A helix-borne arginine, positively charged and flanked by hydrophobic side chains, marks this site on a 4'-phosphopantetheinyl transferase from an unclassified Streptococcus. Our binder is a nanobody, and both chains are numbered sequentially. Nothing here is measured in a lab: every structure and every outcome is computed.

The target, possibly a single domain of the enzyme: MIYGHGIDIQNFERTRVLLEKYDSIMVDLIYTENEWKFIKQCNTDCIFRATLLFSLKESASKALGTGFRGIKYSDIEIKIEKQAYILNIKEGLFKDNFNALLSFTCDRNNIYTSVILEVEYE

The starting nanobody: QVQLVESGGGLVQAGGSLRLSCAASGRTVPIIAMGWFRQAQGKEREFVATIIFFIDETYYTNSVKGRFTISRDDATNTVYLQMNSLKPEDTAIYYCAAANTATTRPFKSERDYQYWGQGTQVTVSS

Structure prediction before any mutation:
Amino acid sequence: MIYGHGIDIQNFERTRVLLEKYDSIMVDLIYTENEWKFIKQCNTDCIFRATLLFSLKESASKALGTGFRGIKYSDIEIKIEKQAYILNIKEGLFKDNFNALLSFTCDRNNIYTSVILEVEYE
Amino acid sequence: QVQLVESGGGLVQAGGSLRLSCAASGRTVPIIAMGWFRQAQGKEREFVATIIFFIDETYYTNSVKGRFTISRDDATNTVYLQMNSLKPEDTAIYYCAAANTATTRPFKSERDYQYWGQGTQVTVSS
Repeated sequence: MIYGHGIDIQNFERTRVLLEKYDSIMVDLIYTENEWKFIKQCNTDCIFRATLLFSLKESASKALGTGFRGIKYSDIEIKIEKQAYILNIKEGLFKDNFNALLSFTCDRNNIYTSVILEVEYE
Repeated sequence: QVQLVESGGGLVQAGGSLRLSCAASGRTVPIIAMGWFRQAQGKEREFVATIIFFIDETYYTNSVKGRFTISRDDATNTVYLQMNSLKPEDTAIYYCAAANTATTRPFKSERDYQYWGQGTQVTVSS
């Protein structure tokens, strides 16, 4: 069943400014090591990847109903592998096992993300 | 709105090569993936290849792997399909498609694409 749904909007230019000013801090506070590797593997779209992952984490936190009060950005990891979007939540923070459905779109200035969290039953 | 214009189709002997081009113009939104589909006479339109820009990955239907290559020219906003070792079975109308939206589904279905070209005919003679 659906546990929660979150949506978010993030601006490309804001992300660019934050990365320029706070590069080492962004790695420590926002992105996991694996996410940062994905961002830095870009040939053309580093700001796009950074903005996308940040927005997906925001949407996920809203779907959880917490925001980032009591959980860290790094407690939520987005992994994109061969067309699969994998949302990982730090073990022990929630008793439920989540399946995540992710989507996004963009215009010239922004990315718009959506995360639906489903609880698994057995 | 986004306009997609295909070119490079034509008649070719089996074993030959063609390069299809798809130019995107009139862009009011970023494109995150572009792909090629084809429709043979009397058949459903089928996926051929896709290039997904934001992850720098390409995917192909099995019947064209090793023969077809999809590529992108960022400077001209053009996507190409290099078609080598062509077979009569490759005869079809080839359509360019573009996406502005992603979901958890791969970019291998018509419903994953929001913009479509008019098609270009490829005919491979025996």

Each variant is made from the best design so far, which we call the template, and compared with it.

Does glutamate in place of the binder's Asp56 improve recognition of the target?

Prediction: No, recognition is about the same. Asp56, in CDR2, forms a salt bridge with the target's Arg49. The longer glutamate instead hydrogen-bonds to the side chain and backbone of the target's Asn43, apparently an even trade. The template keeps aspartate.

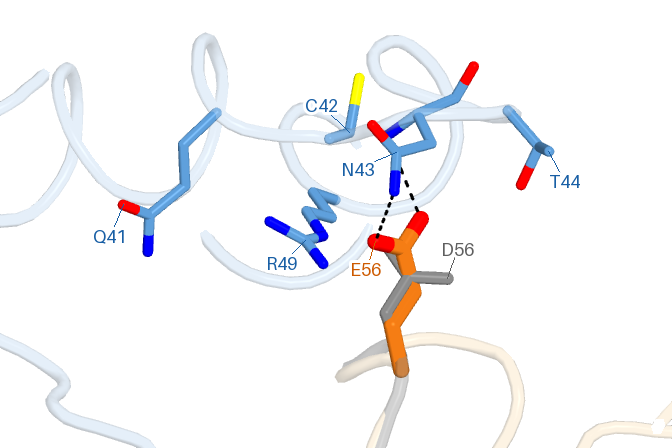
Glutamate (orange) in place of Asp56 (gray), with target residues including Asn43 and Arg49 in blue. These views use one predicted model apiece and draw its polar contacts as dashes; the text goes by what most predictions agree on, which may be fewer bonds.

What would you expect from tyrosine in place of Thr101, in CDR3?

Prediction: Expect weaker binding. Threonine both touches and hydrogen-bonds to the target's Thr105, while tyrosine only touches it. Next door, the binder's Asn100 loses its side-chain bonds to the target's Thr105 and Cys106. The ring probably disturbs a close polar fit, and Thr101 stays.

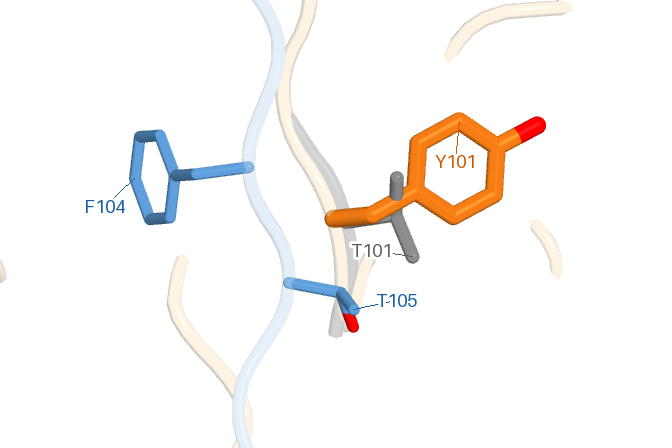
Tyrosine in place of Thr101, with the target's Phe104 and Thr105.

Do valine in place of Ile32 and leucine in place of Phe54 together improve, impair or maintain binding?

Prediction: They likely impair it severely, and no reliable complex emerges. In the template, both residues lean on the target's Phe48 and Phe104, and Phe54 also reaches Leu52 and Tyr85. Shrinking both may leave this hydrophobic patch underfilled, though we cannot divide the blame. Neither is kept.

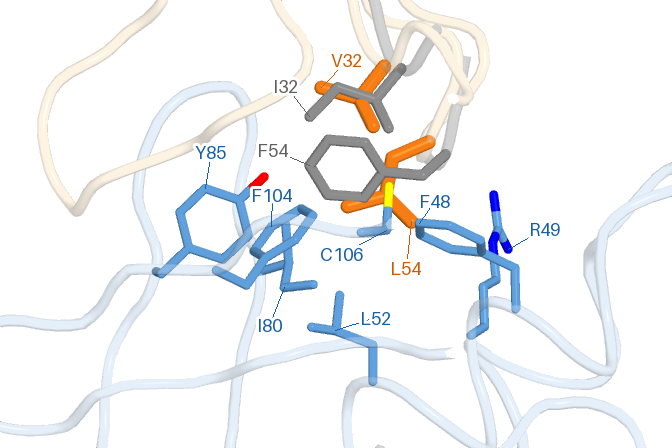
Valine in place of Ile32 and leucine in place of Phe54, with the target's Phe48, Leu52, Tyr85 and Phe104.

With leucine in place of Ile32, in CDR1, would the complex be more or less stable?

Prediction: About equally stable. Leucine has the same bulk and meets the same target rings, Phe48 and Phe104. The binder's Pro30 lets go of the target's Arg108, and its Thr101 of the target's Thr105, at no evident net cost. Ile32 remains.

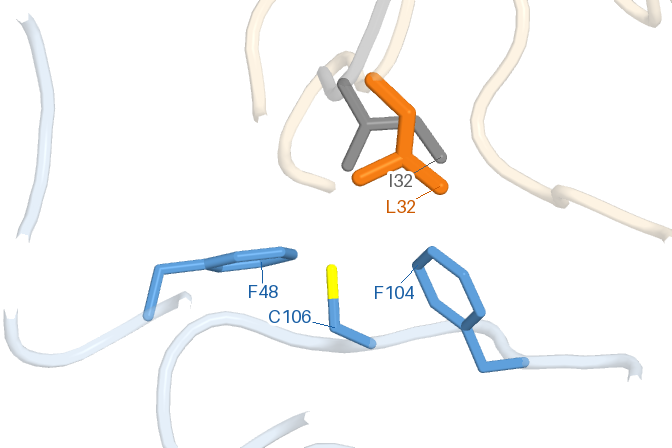
Leucine in place of Ile32, with the target's Phe48 and Phe104.

Which label fits phenylalanine in place of Pro106: beneficial, detrimental or neutral?

Prediction: Beneficial. This CDR3 proline reaches only the target's Gln83, whereas phenylalanine spreads across Ile80, Gln83, Ala84 and Tyr85. The binder's Lys108 also gains a hydrogen bond to Gln83. Covering that largely nonpolar surface seems to outweigh contacts lost by the binder's Tyr59, Thr103 and Thr104. This variant becomes the template.

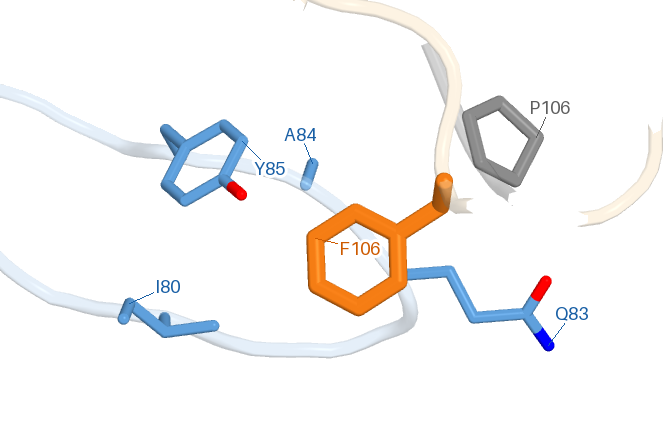
Phenylalanine in place of Pro106, with the target's Ile80, Gln83, Ala84 and Tyr85.

With arginine in place of Pro30 and phenylalanine in place of Ile55, is the binder stronger or weaker than the template?

Prediction: Weaker. In CDR1, arginine gives up proline's contact with the target's Arg108 but reaches Phe12 and Phe48 and forms a salt bridge with Asp45. In CDR2, Phe55 still meets the target's Phe38 and Ile80 but lacks isoleucine's backbone hydrogen bond to Arg49. That loss, or a loop loosened by removing proline, could be responsible. Both mutations are dropped.

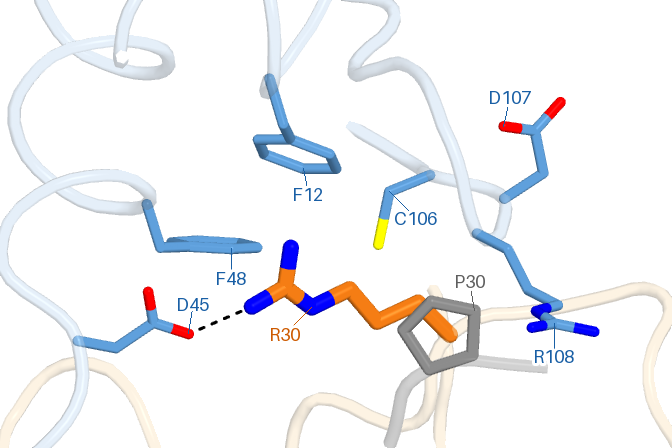
Arginine in place of Pro30, with the target's Phe12, Asp45, Phe48 and Arg108.

Does tyrosine in place of Asn100, in CDR3, give better recognition?

Prediction: No, recognition is far worse. Asparagine's side chain hydrogen-bonds to the target's Thr105 and to the backbone of Cys106. Tyrosine retains only the bond from its own backbone to Thr105. A bulky ring presumably cannot stand in for a compact amide here, so Asn100 stays.

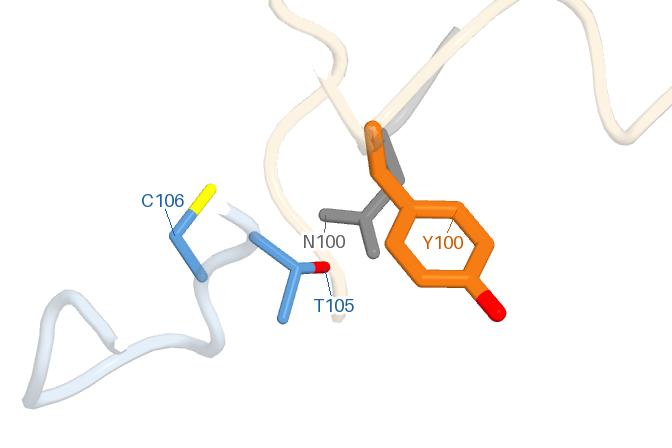
Tyrosine in place of Asn100, with the target's Thr105 and Cys106.

What would you expect if phenylalanine went in place of Thr103, in CDR3?

Prediction: Weaker binding is likely. Threonine only grazes the target's Tyr85, Leu102 and Ser103, and phenylalanine only grazes Tyr85 and Leu102. The extra bulk finds no firm partner, but such faint contacts do not explain the decline. We keep threonine.

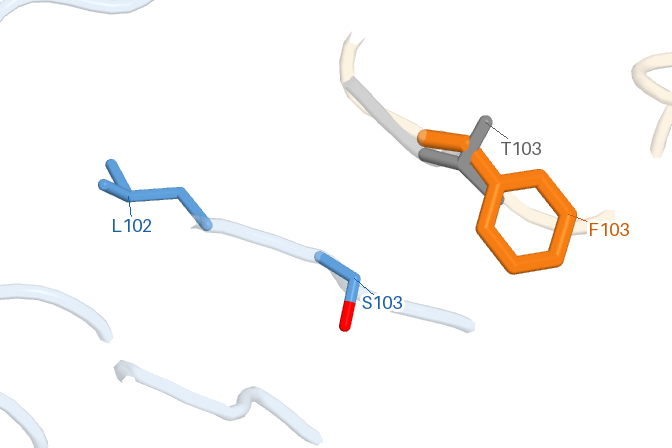
Phenylalanine in place of Thr103, with the target's Leu102 and Ser103.

Would glutamate in place of Asp56, together with glycine in place of Ala102, improve, impair or maintain binding?

Prediction: The pair likely improves it. In the current template, Asp56 already reaches the target's Asn43 as well as Arg49. Glutamate keeps both, salt bridge included, and adds contact with Cys42 and hydrogen bonds to the Asn43 side chain and Thr44 backbone. In CDR3, glycine loses alanine's nonpolar contact with the target's Phe104 but preserves the bond between their backbones.

Glutamate alone made little difference earlier, so the gain could come from glycine, the changed template or the combination. Both mutations enter the template.

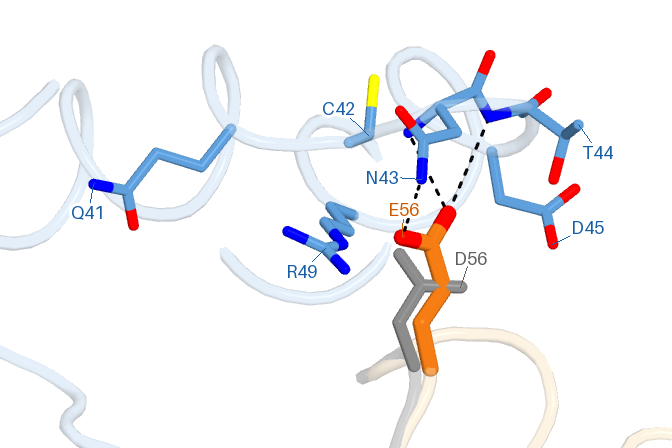
Glutamate in place of Asp56, with the target's Cys42, Asn43, Thr44 and Arg49.

With leucine in place of Tyr59 and asparagine in place of Phe106, is the complex more or less stable?

Prediction: Much less stable. Leucine, in CDR2, touches the target's Gln83 as tyrosine does. Asparagine also touches Gln83 but abandons Ile80, Ala84 and Tyr85, and the binder's Lys108 loses its hydrogen bond. The missing ring at 106 is the likelier cause, though this pair cannot establish that. The template stands.

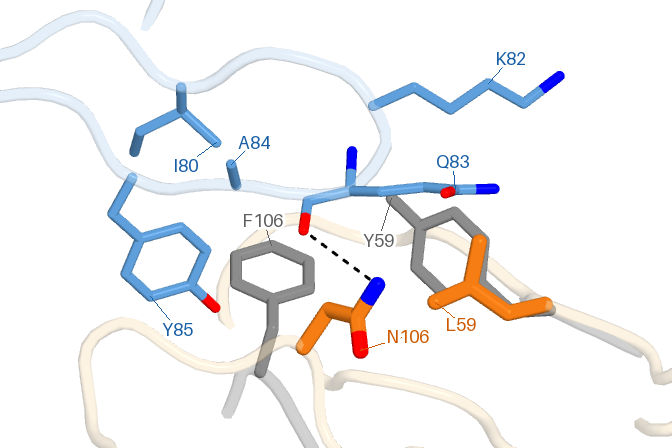
Leucine in place of Tyr59 and asparagine in place of Phe106, with the target's Ile80, Gln83, Ala84 and Tyr85.

Is glycine in place of Asn100 beneficial, detrimental or neutral?

Prediction: Strongly detrimental, with no dependable binding arrangement. Glycine has no side chain to bond with the target's Thr105 and Cys106. Since both a larger and a smaller residue fare badly, the amide's hydrogen bonds are probably what matters. Asn100 is retained.

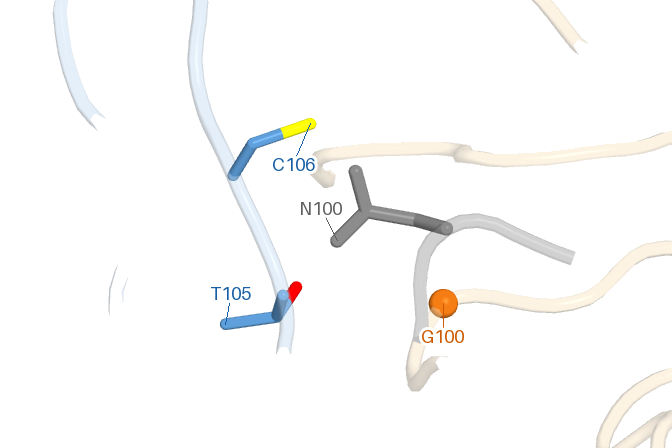
Glycine in place of Asn100, with the target's Thr105 and Cys106.

Do leucine in place of Phe53 and tryptophan in place of Phe106 make a stronger or weaker binder?

Prediction: A weaker one. Phe53, in CDR2, just brushes the target's Asp45, and leucine makes no lasting contact. Tryptophan covers the same target residues as Phe106. Meanwhile the binder's Ile55 loses the target's Arg49 and Ile80, and its Glu56 loses Cys42, despite small gains elsewhere. Either mutation might be shifting CDR2, and neither is adopted.

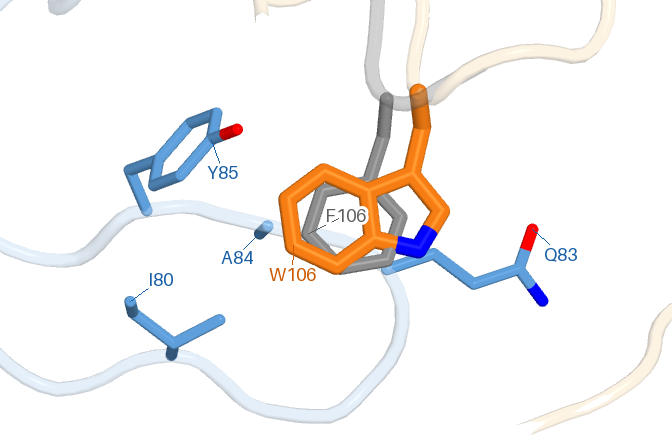
Tryptophan in place of Phe106, with the target's Ile80, Gln83, Ala84 and Tyr85.

Do phenylalanine in place of Thr101 and methionine in place of Thr104 improve recognition?

Prediction: No, it worsens sharply, and the binder finds no convincing placement. In the template, Thr101 hydrogen-bonds to the target's Thr105, and Thr104 pairs backbones with the target's Leu102. Larger side chains may disrupt CDR3's fit along this strand. That agrees with the tyrosine result at 101, but methionine's share is unknown. Both threonines stay.

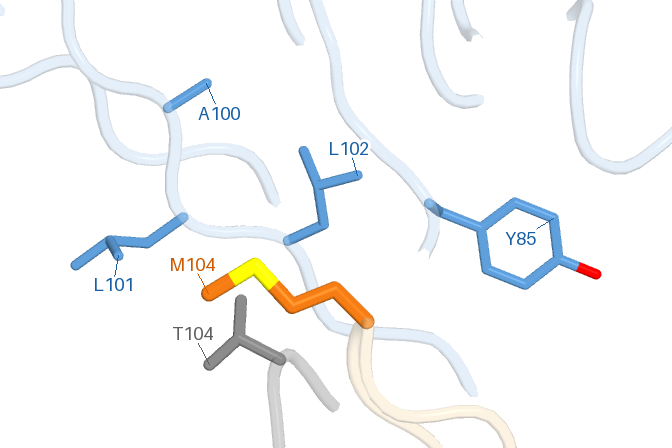
Methionine in place of Thr104, with the target's Tyr85, Leu101 and Leu102.

What would you expect from asparagine in place of Phe106 on its own?

Prediction: Expect much weaker binding. Again only the contact with the target's Gln83 survives, while Ile80, Ala84 and Tyr85 are lost. The binder's Phe54 picks up Tyr85, and its Thr101 loosens against the target's Thr105. This mutation suffices for a large drop without any change at Tyr59, probably because a small polar group cannot cover the nonpolar patch. Phe106 remains.

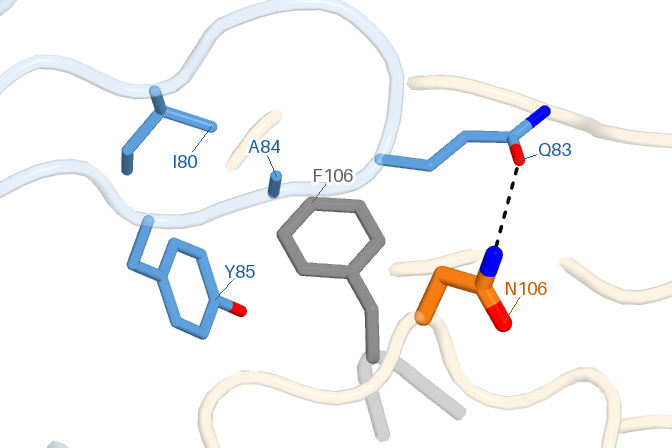
Asparagine in place of Phe106, with the target's Ile80, Gln83, Ala84 and Tyr85.

Would leucine in place of Phe53, with glycine in place of Thr104, improve, impair or maintain binding?

Prediction: They likely impair it greatly. Leucine again has no stable partner. Glycine loses threonine's backbone bond to the target's Leu102 and only skims the surface. The binder's Tyr59 and Lys108 lose their links to the target's Gln83, and Ile55 its bond to Arg49. Glycine may make CDR3 too flexible here, but Leu53 appears in both variants that carry it alongside this same lost Ile55 bond, so it too is suspect. Neither is kept.

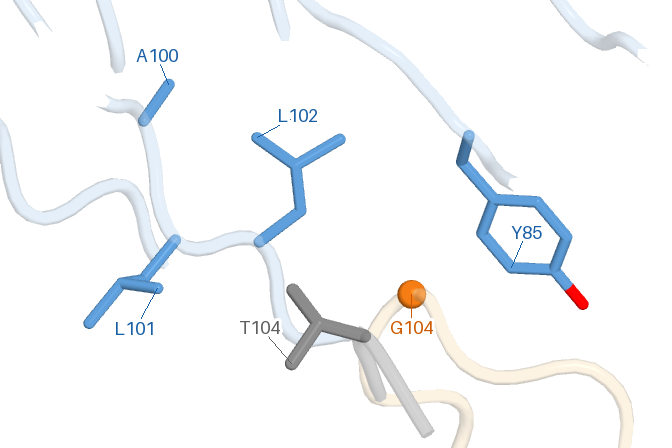
Glycine in place of Thr104, with the target's Tyr85, Leu101 and Leu102.

The best design overall carries glutamate in place of Asp56, glycine in place of Ala102 and phenylalanine in place of Pro106. It is predicted to bind far better than the starting nanobody, with moderate confidence in the modelled interface.

Its sequence: QVQLVESGGGLVQAGGSLRLSCAASGRTVPIIAMGWFRQAQGKEREFVATIIFFIEETYYTNSVKGRFTISRDDATNTVYLQMNSLKPEDTAIYYCAAANTGTTRFFKSERDYQYWGQGTQVTVSS

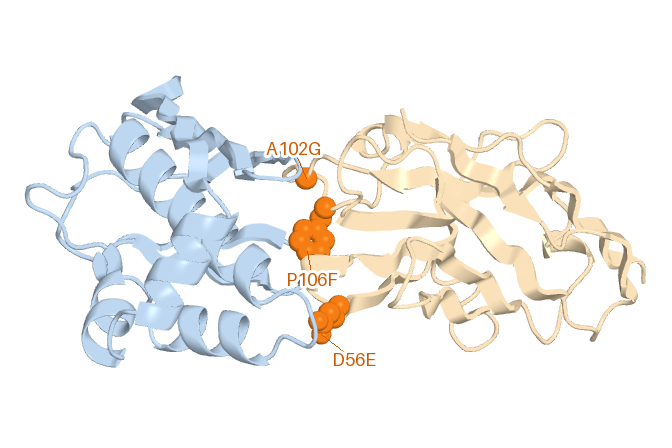
The final complex, with the target pale blue, the binder pale orange and the side chains that differ from the start as orange spheres.

So what does this target want? The predictions favor hydrophobic cover in two places: the binder's Phe106 over the target's Ile80, Ala84 and Tyr85, and the binder's Phe54 and Ile32 against the target's Phe48 and Phe104. Leucine serves about as well at 32.

Along the target's stretch from Leu102 to Cys106, they favor compact residues that hydrogen-bond: asparagine at binder position 100, threonine at 101, and backbone pairing from Gly102 and Thr104. At binder position 56, they favor an acid that reaches both the target's Arg49 and the loop around Asn43.

They argue against aromatic rings at binder positions 100, 101 and 103, glycine at 100, a small polar residue at 106, and shrinking 32 and 54 together. The one added ring that clearly pays off in these models is the one with a nonpolar surface to lie on.